# Reshaping a minibinder against a Polaribacter racemase family protein

The surface covered by the binder was a largely hydrophobic patch on an aspartate/glutamate racemase family protein from Polaribacter. It consisted of an exposed β-strand flanked by two helices, with more polar loops and side chains at one end. Everything said here about structures, binding and outcomes comes from computed predictions rather than measurements.

Target sequence: MLDKLMAEAGENLADAGATCILICANTMHLCIDAVKKVVNIPVIHIAEATSNSILEKNIKKVALLGTKYTMEKDFFIDILTSFGIETIIPEQEERDLIHNVIYNELASGIIDSISKEKYLIIIDKLIKSGAEGIILGCTEIPLLIQQRDVSVPVFDTTKIHANAAFELVK

Starting binder, 82 residues: VTRRIPIIAPSVDPRDEARLSPAARRALRRAERQRERTLDDLAALLDRHGLPYTIRRARVRPREADGGIELAIQVAYVDVPQ

In the starting model, the binder's first strand paired with the target around Leu22. Its second helix ran from the target's Tyr103 and Glu140 to Phe166, while its second and third strands faced the target's first helix. Each mutant was made from the best design at that point, called the parent, and compared with it. All changes were in the binder.

## 1. Gln82→Met

Gln82→Met performed on a par with the parent in silico and was not kept. The binder's terminal glutamine had only grazed the target's Val169, and methionine found no lasting contact. A hydrophobic side chain probably had little to offer at a chain end so loosely associated with the target.

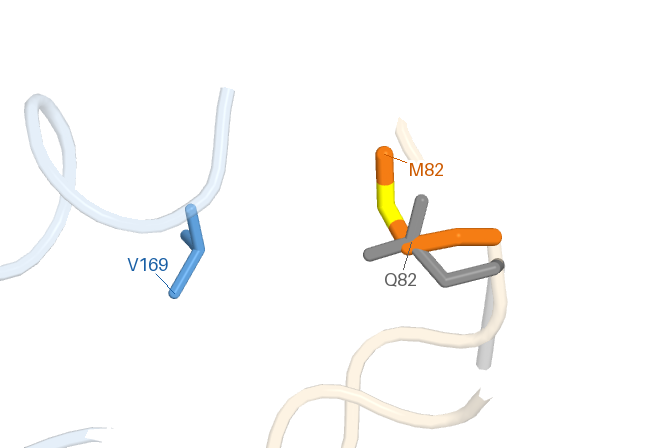
Gln82→Met near the target's Val169, with the old side chain in gray, the new one in orange and the target in blue. The close-ups each come from a single predicted structure, whose polar contacts are dashed; the text counts only contacts that most of the models share.

## 2. Ile7→Leu

With Ile7→Leu, the mutant outperformed the parent in silico and replaced it. Isoleucine, in the binder's first strand, had rested against the target's Leu22, whereas leucine reached Cys24 as well. The binder's Ile8 also picked up target Met6, and its Thr38 met Cys24. The two side chains are isomers, so moving the branch point farther from the backbone probably gave a better fit with the same volume.

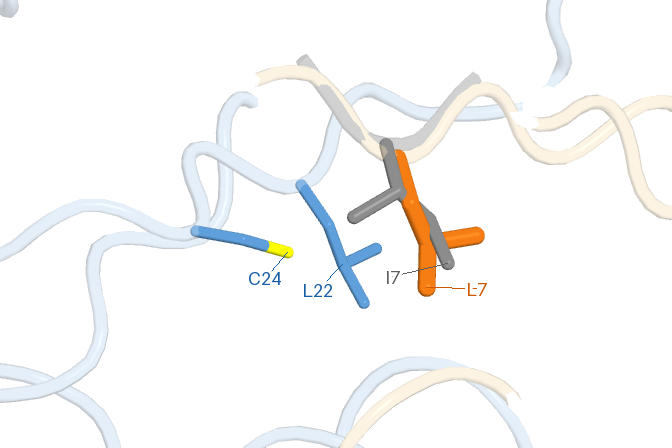
Ile7→Leu beside the target's Leu22 and Cys24.

## 3. Pro6→Ala

Pro6→Ala outperformed the parent in silico and was carried forward with Leu7. Proline had lain against the target's Leu13, Ala18 and Ile21, with a backbone hydrogen bond to Leu22. Alanine kept the Leu13 contact and that bond, and added a backbone hydrogen bond to Cys20. Proline has no amide hydrogen to donate, so supplying one probably extended the pairing between the strands, which seems to have mattered more than the ring's bulk.

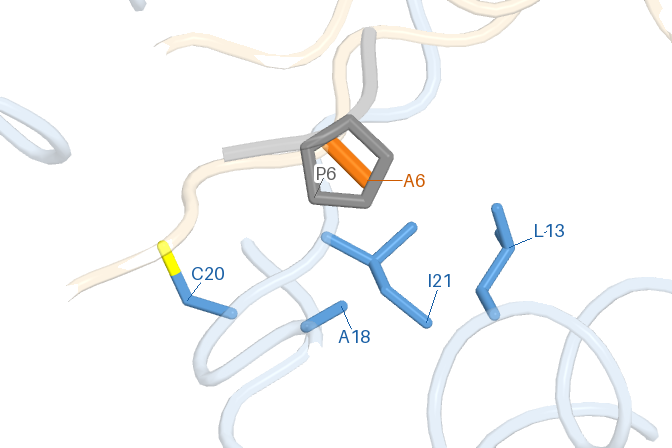
Pro6→Ala among the target's Leu13, Ala18, Cys20 and Ile21.

## 4. Arg61→Ala

Arg61→Ala made no appreciable difference in silico, and the parent stood. The arginine, in the binder's second strand, had merely brushed the target's Asn12, and alanine made no persistent contact. The binder's nearby Arg63 lost its contact with target Glu8 and a salt bridge to Glu11, apparently at little cost.

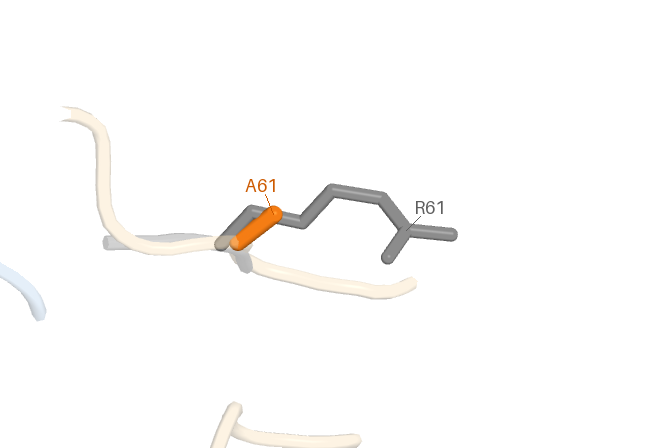
Arg61→Ala, with no target residue close enough to be drawn.

## 5. Leu46→Ala

The Leu46→Ala mutant underperformed the parent in silico and was dropped. Leucine, in the binder's second helix, had leaned on the ring of the target's Phe166, which alanine could scarcely reach. The binder's Leu42 traded target Ala165 for Ala162, and its Arg4 lost a hydrogen bond to the backbone of Ala16. Uncovering part of the aromatic ring was the likeliest cause of the setback.

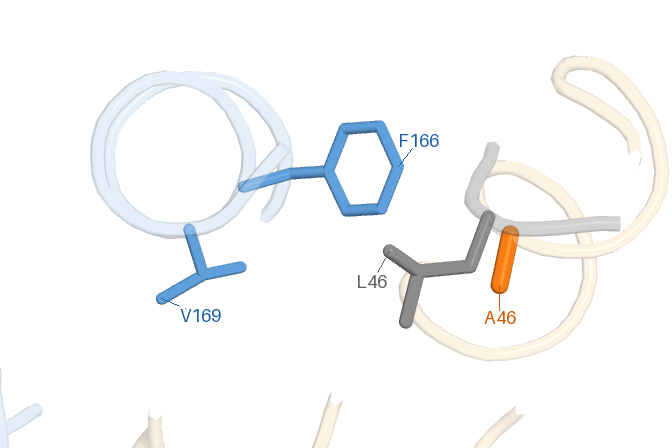
Leu46→Ala next to the target's Phe166 and Val169.

## 6. Pro62→Ala

In silico, Pro62→Ala was level with the parent, which was retained. Both side chains at this position in the binder's second strand touched the target's Leu5, so a methyl group seemed an adequate substitute for the ring. The salt bridge from binder Arg63 to target Glu11 again disappeared without an evident penalty.

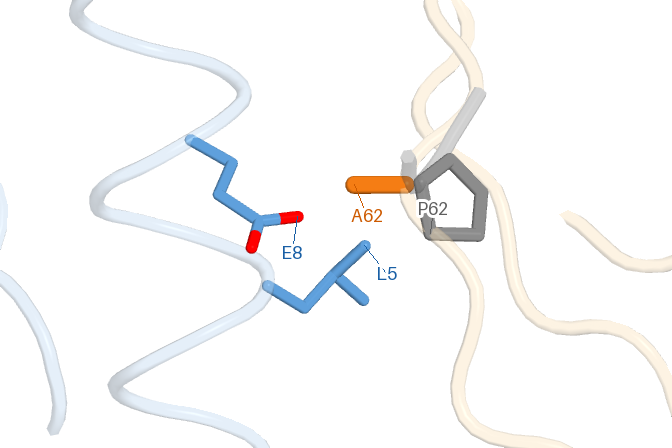
Pro62→Ala near the target's Leu5 and Glu8.

## 7. Ala31→Pro

Ala31→Pro underperformed in silico and was discarded. Alanine had sat just within reach of the target's Cys24 and Ala25, and proline made firmer contact with Ala25. However, the binder's Arg26 came away from target Tyr103 and its Thr38 from Cys24. Proline interrupts the backbone hydrogen bonding of a helix, and the losses on either side suggested that it had disturbed the binder's second helix.

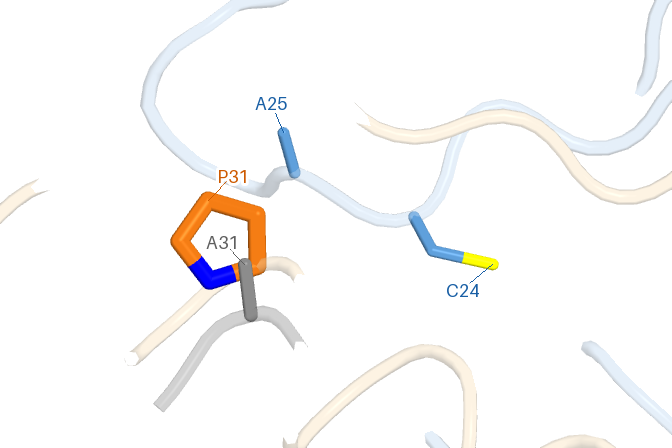
Ala31→Pro facing the target's Cys24 and Ala25.

## 8. Arg3→Glu

Reversing a charge with Arg3→Glu left performance in silico essentially unchanged, and the mutant was set aside. Arginine, early in the binder's first strand, had lain against the target's Thr19 and Val169 and hydrogen-bonded to the backbone of Leu168. Glutamate kept the Val169 contact and hydrogen-bonded to Thr19 instead, which looked like an even exchange.

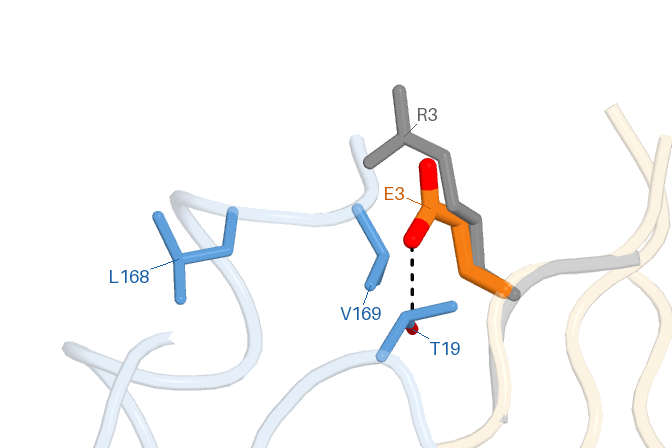
Arg3→Glu with the target's Thr19, Leu168 and Val169.

## 9. Leu71→Met

Leu71→Met matched the parent in silico and was not adopted. Leucine, in the binder's third strand, had made only glancing contact with the target's Leu5. The longer, more flexible methionine came no closer to a snug fit.

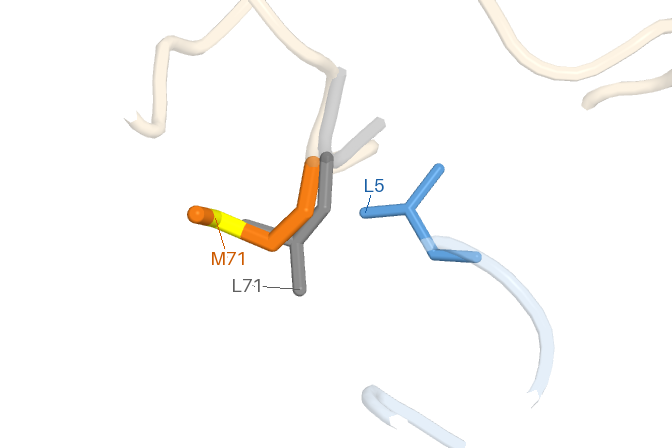
Leu71→Met near the target's Leu5.

## 10. Ile5→Lys/Arg30→Tyr/Ile73→Ala

The triple mutant Ile5→Lys/Arg30→Tyr/Ile73→Ala underperformed the parent by a wide margin in silico and was rejected. The binder shifted on the target. Its Ile5 had nestled among the target's Cys20, Ala165 and Val169, whereas lysine only skimmed Val169. Its Ile73 had covered target Leu5 and Ala9, and alanine held neither.

In the binder's second helix, Arg30 had formed a hydrogen bond to target Tyr103 and a salt bridge to Glu140. Tyrosine lay against both residues, plus Thr67 and Cys138, but made neither polar interaction. A charge in a hydrophobic site, a truncated side chain and a lost ion pair were all plausible causes, and this mutant could not separate them.

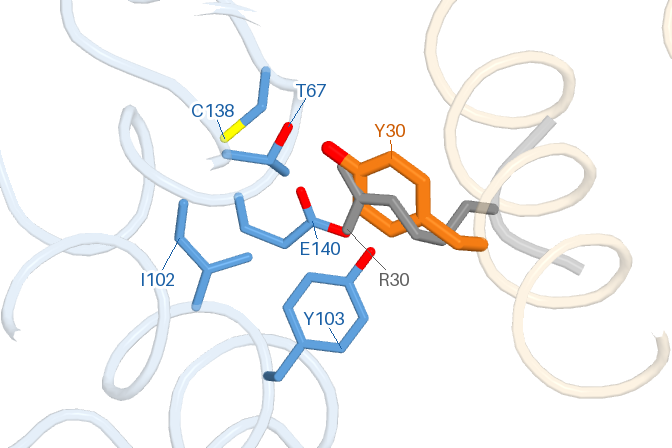
Arg30→Tyr, one of the three changes, among the target's Thr67, Ile102, Tyr103, Cys138 and Glu140.

## 11. Arg3→Glu/Arg61→Ala/Pro62→Ala

Together, Arg3→Glu/Arg61→Ala/Pro62→Ala outperformed the parent in silico, and all three changes were carried forward. The binder's Glu3 again exchanged the hydrogen bond to target Leu168 for one to Thr19. Ala61 now settled against the target's Glu8 and Ala9, where arginine had only brushed Asn12, while Ala62 had a lighter hold on Leu5 than proline had. The binder's Val60 gained a backbone hydrogen bond to target Asn12, and both it and Ile8 reached Leu13.

Each change had been neutral alone on the same parent, so none could take the credit. One reading is that the adjacent alanines let the second strand reseat itself along the target's first helix.

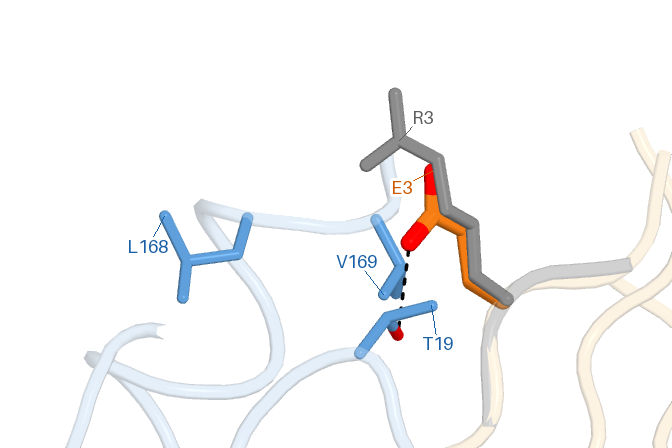
Arg3→Glu, one of the three changes, beside the target's Thr19, Leu168 and Val169.

## 12. Tyr77→Ala

Tyr77→Ala underperformed the new parent in silico and went no further. The tyrosine, in the binder's third strand, had covered the target's Leu13, and alanine made no sustained contact. The binder's Ile8 also lost Leu13, and its Ala6 lost target Ile21. The ring probably both shielded Leu13 and supported the packing of the first strand.

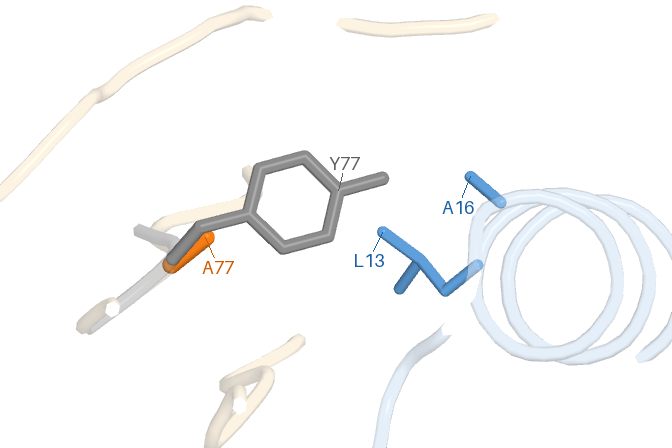
Tyr77→Ala near the target's Leu13 and Ala16.

## 13. Arg33→Glu

Arg33→Glu neither gained nor lost ground in silico, so the parent stayed. Arginine, in the binder's second helix, had made marginal contact with the target's Ala107 and Glu140. Glutamate placed a negative charge near Glu140, yet no penalty emerged, perhaps because water could screen the repulsion at the rim of the interface.

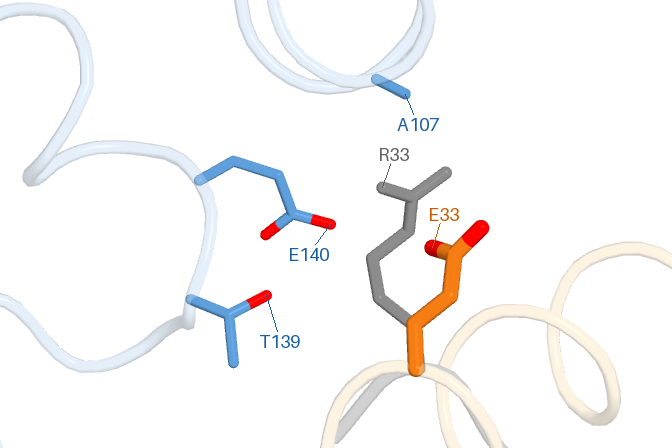
Arg33→Glu near the target's Ala107, Thr139 and Glu140.

## 14. Leu71→Met

Repeated on the current parent, Leu71→Met again came out even in silico and was not kept. This time the binder's leucine had been in proper contact with the target's Leu5, and methionine only lightly touched Met1 and Leu5. The position seemed indifferent to which of these hydrophobic side chains it carried.

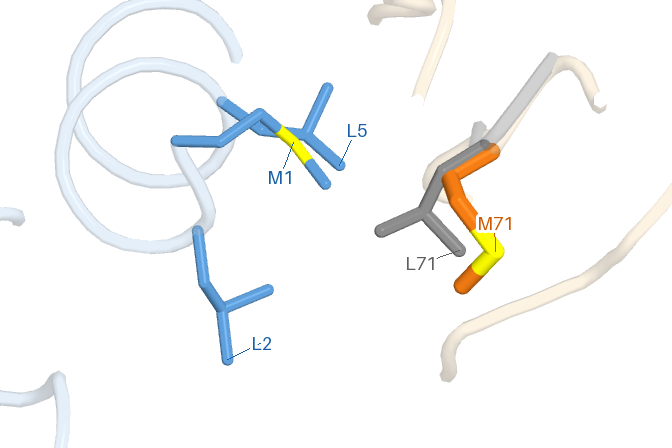
Leu71→Met near the target's Met1, Leu2 and Leu5.

## 15. Leu45→Met

The Leu45→Met mutant performed much like the parent in silico and did not replace it. Leucine, in the binder's second helix, had rested on the target's Asn163 and Phe166. Methionine preserved both contacts and extended to Ala162, but the extra reach brought no predicted benefit.

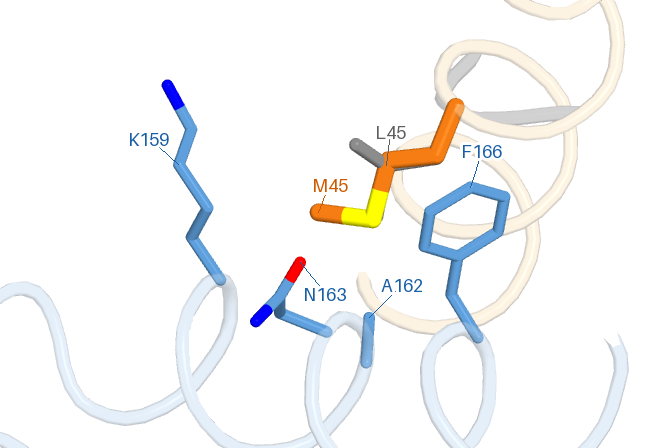
Leu45→Met against the target's Lys159, Ala162, Asn163 and Phe166.

## 16. Leu45→Trp

Leu45→Trp was also on a par with the parent in silico, and leucine was retained. Tryptophan met the same target residues, Asn163 and Phe166, while the binder's Leu42 gained contact with Ala165. With leucine, methionine and tryptophan performing alike, the site appeared open enough to accept bulk without rewarding it.

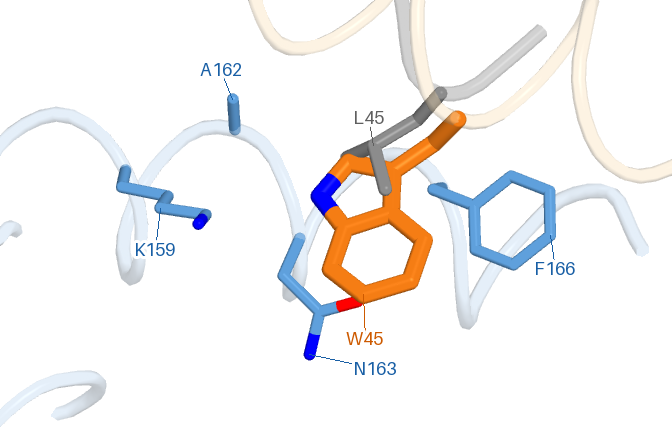
Leu45→Trp against the target's Lys159, Ala162, Asn163 and Phe166.

## 17. Leu42→Glu

Leu42→Glu held level with the parent in silico and was not taken up. Leucine, in the binder's second helix, had lain against the target's Phe166. Glutamate kept that contact, added Ala162 and hydrogen-bonded to the backbone of Phe166, while the binder's Leu45 and Leu51 gained contacts with Ala162 and Phe166, respectively. These gains may have offset the cost of placing a charge among hydrophobic residues.

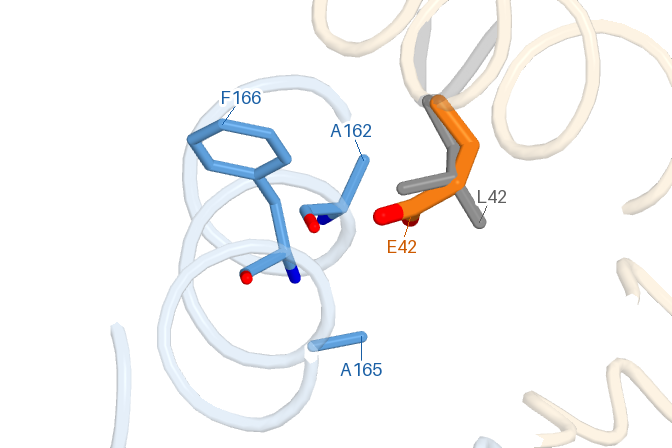
Leu42→Glu beside the target's Ala162, Ala165 and Phe166.

## The final design

The best design was mutant 11, which carried Arg3→Glu/Pro6→Ala/Ile7→Leu/Arg61→Ala/Pro62→Ala. It far outperformed the starting binder in silico, and its interface was predicted with confidence.

Final binder: VTERIALIAPSVDPRDEARLSPAARRALRRAERQRERTLDDLAALLDRHGLPYTIRRARVAAREADGGIELAIQVAYVDVPQ

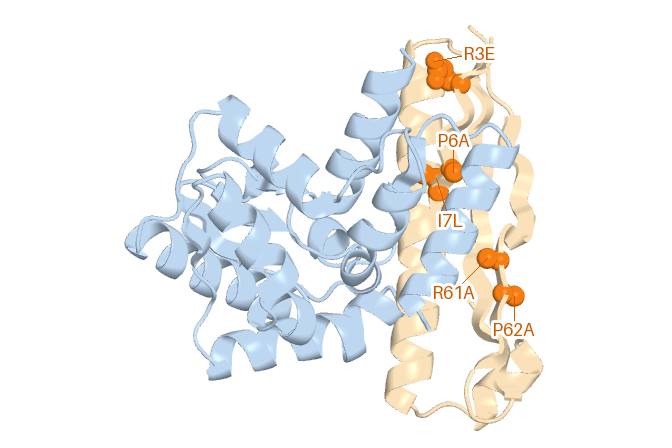
The final complex, with the target in pale blue, the binder in pale orange and the side chains that differ from the start as orange spheres.

## What this target wants from a binder

The predictions favored a binder strand pairing with the target from Thr19 to Cys24, through backbone hydrogen bonds from binder positions 4, 6 and 8. Position 6 did better with alanine, which can donate such a bond, than with proline. Position 7 preferred leucine to isoleucine against the target's Leu22 and Cys24.

They also favored hydrophobic cover for both flanking helices, with the binder's Leu46 on target Phe166 and its Tyr77 on Leu13. Alanines at binder positions 61 and 62 helped when combined with Glu3, though none of these did alone. The binder's Ile5, Ile73 and Arg30, the last paired with target Glu140, seem worth preserving, although they were only tested together.

Binder positions 33, 42, 45, 71 and 82 tolerated the substitutions tried without predicted gain. The models argued against trimming the side chains over the target's Phe166 and Leu13 as far as alanine at positions 46 and 77, and against proline at position 31 in the binder's helix.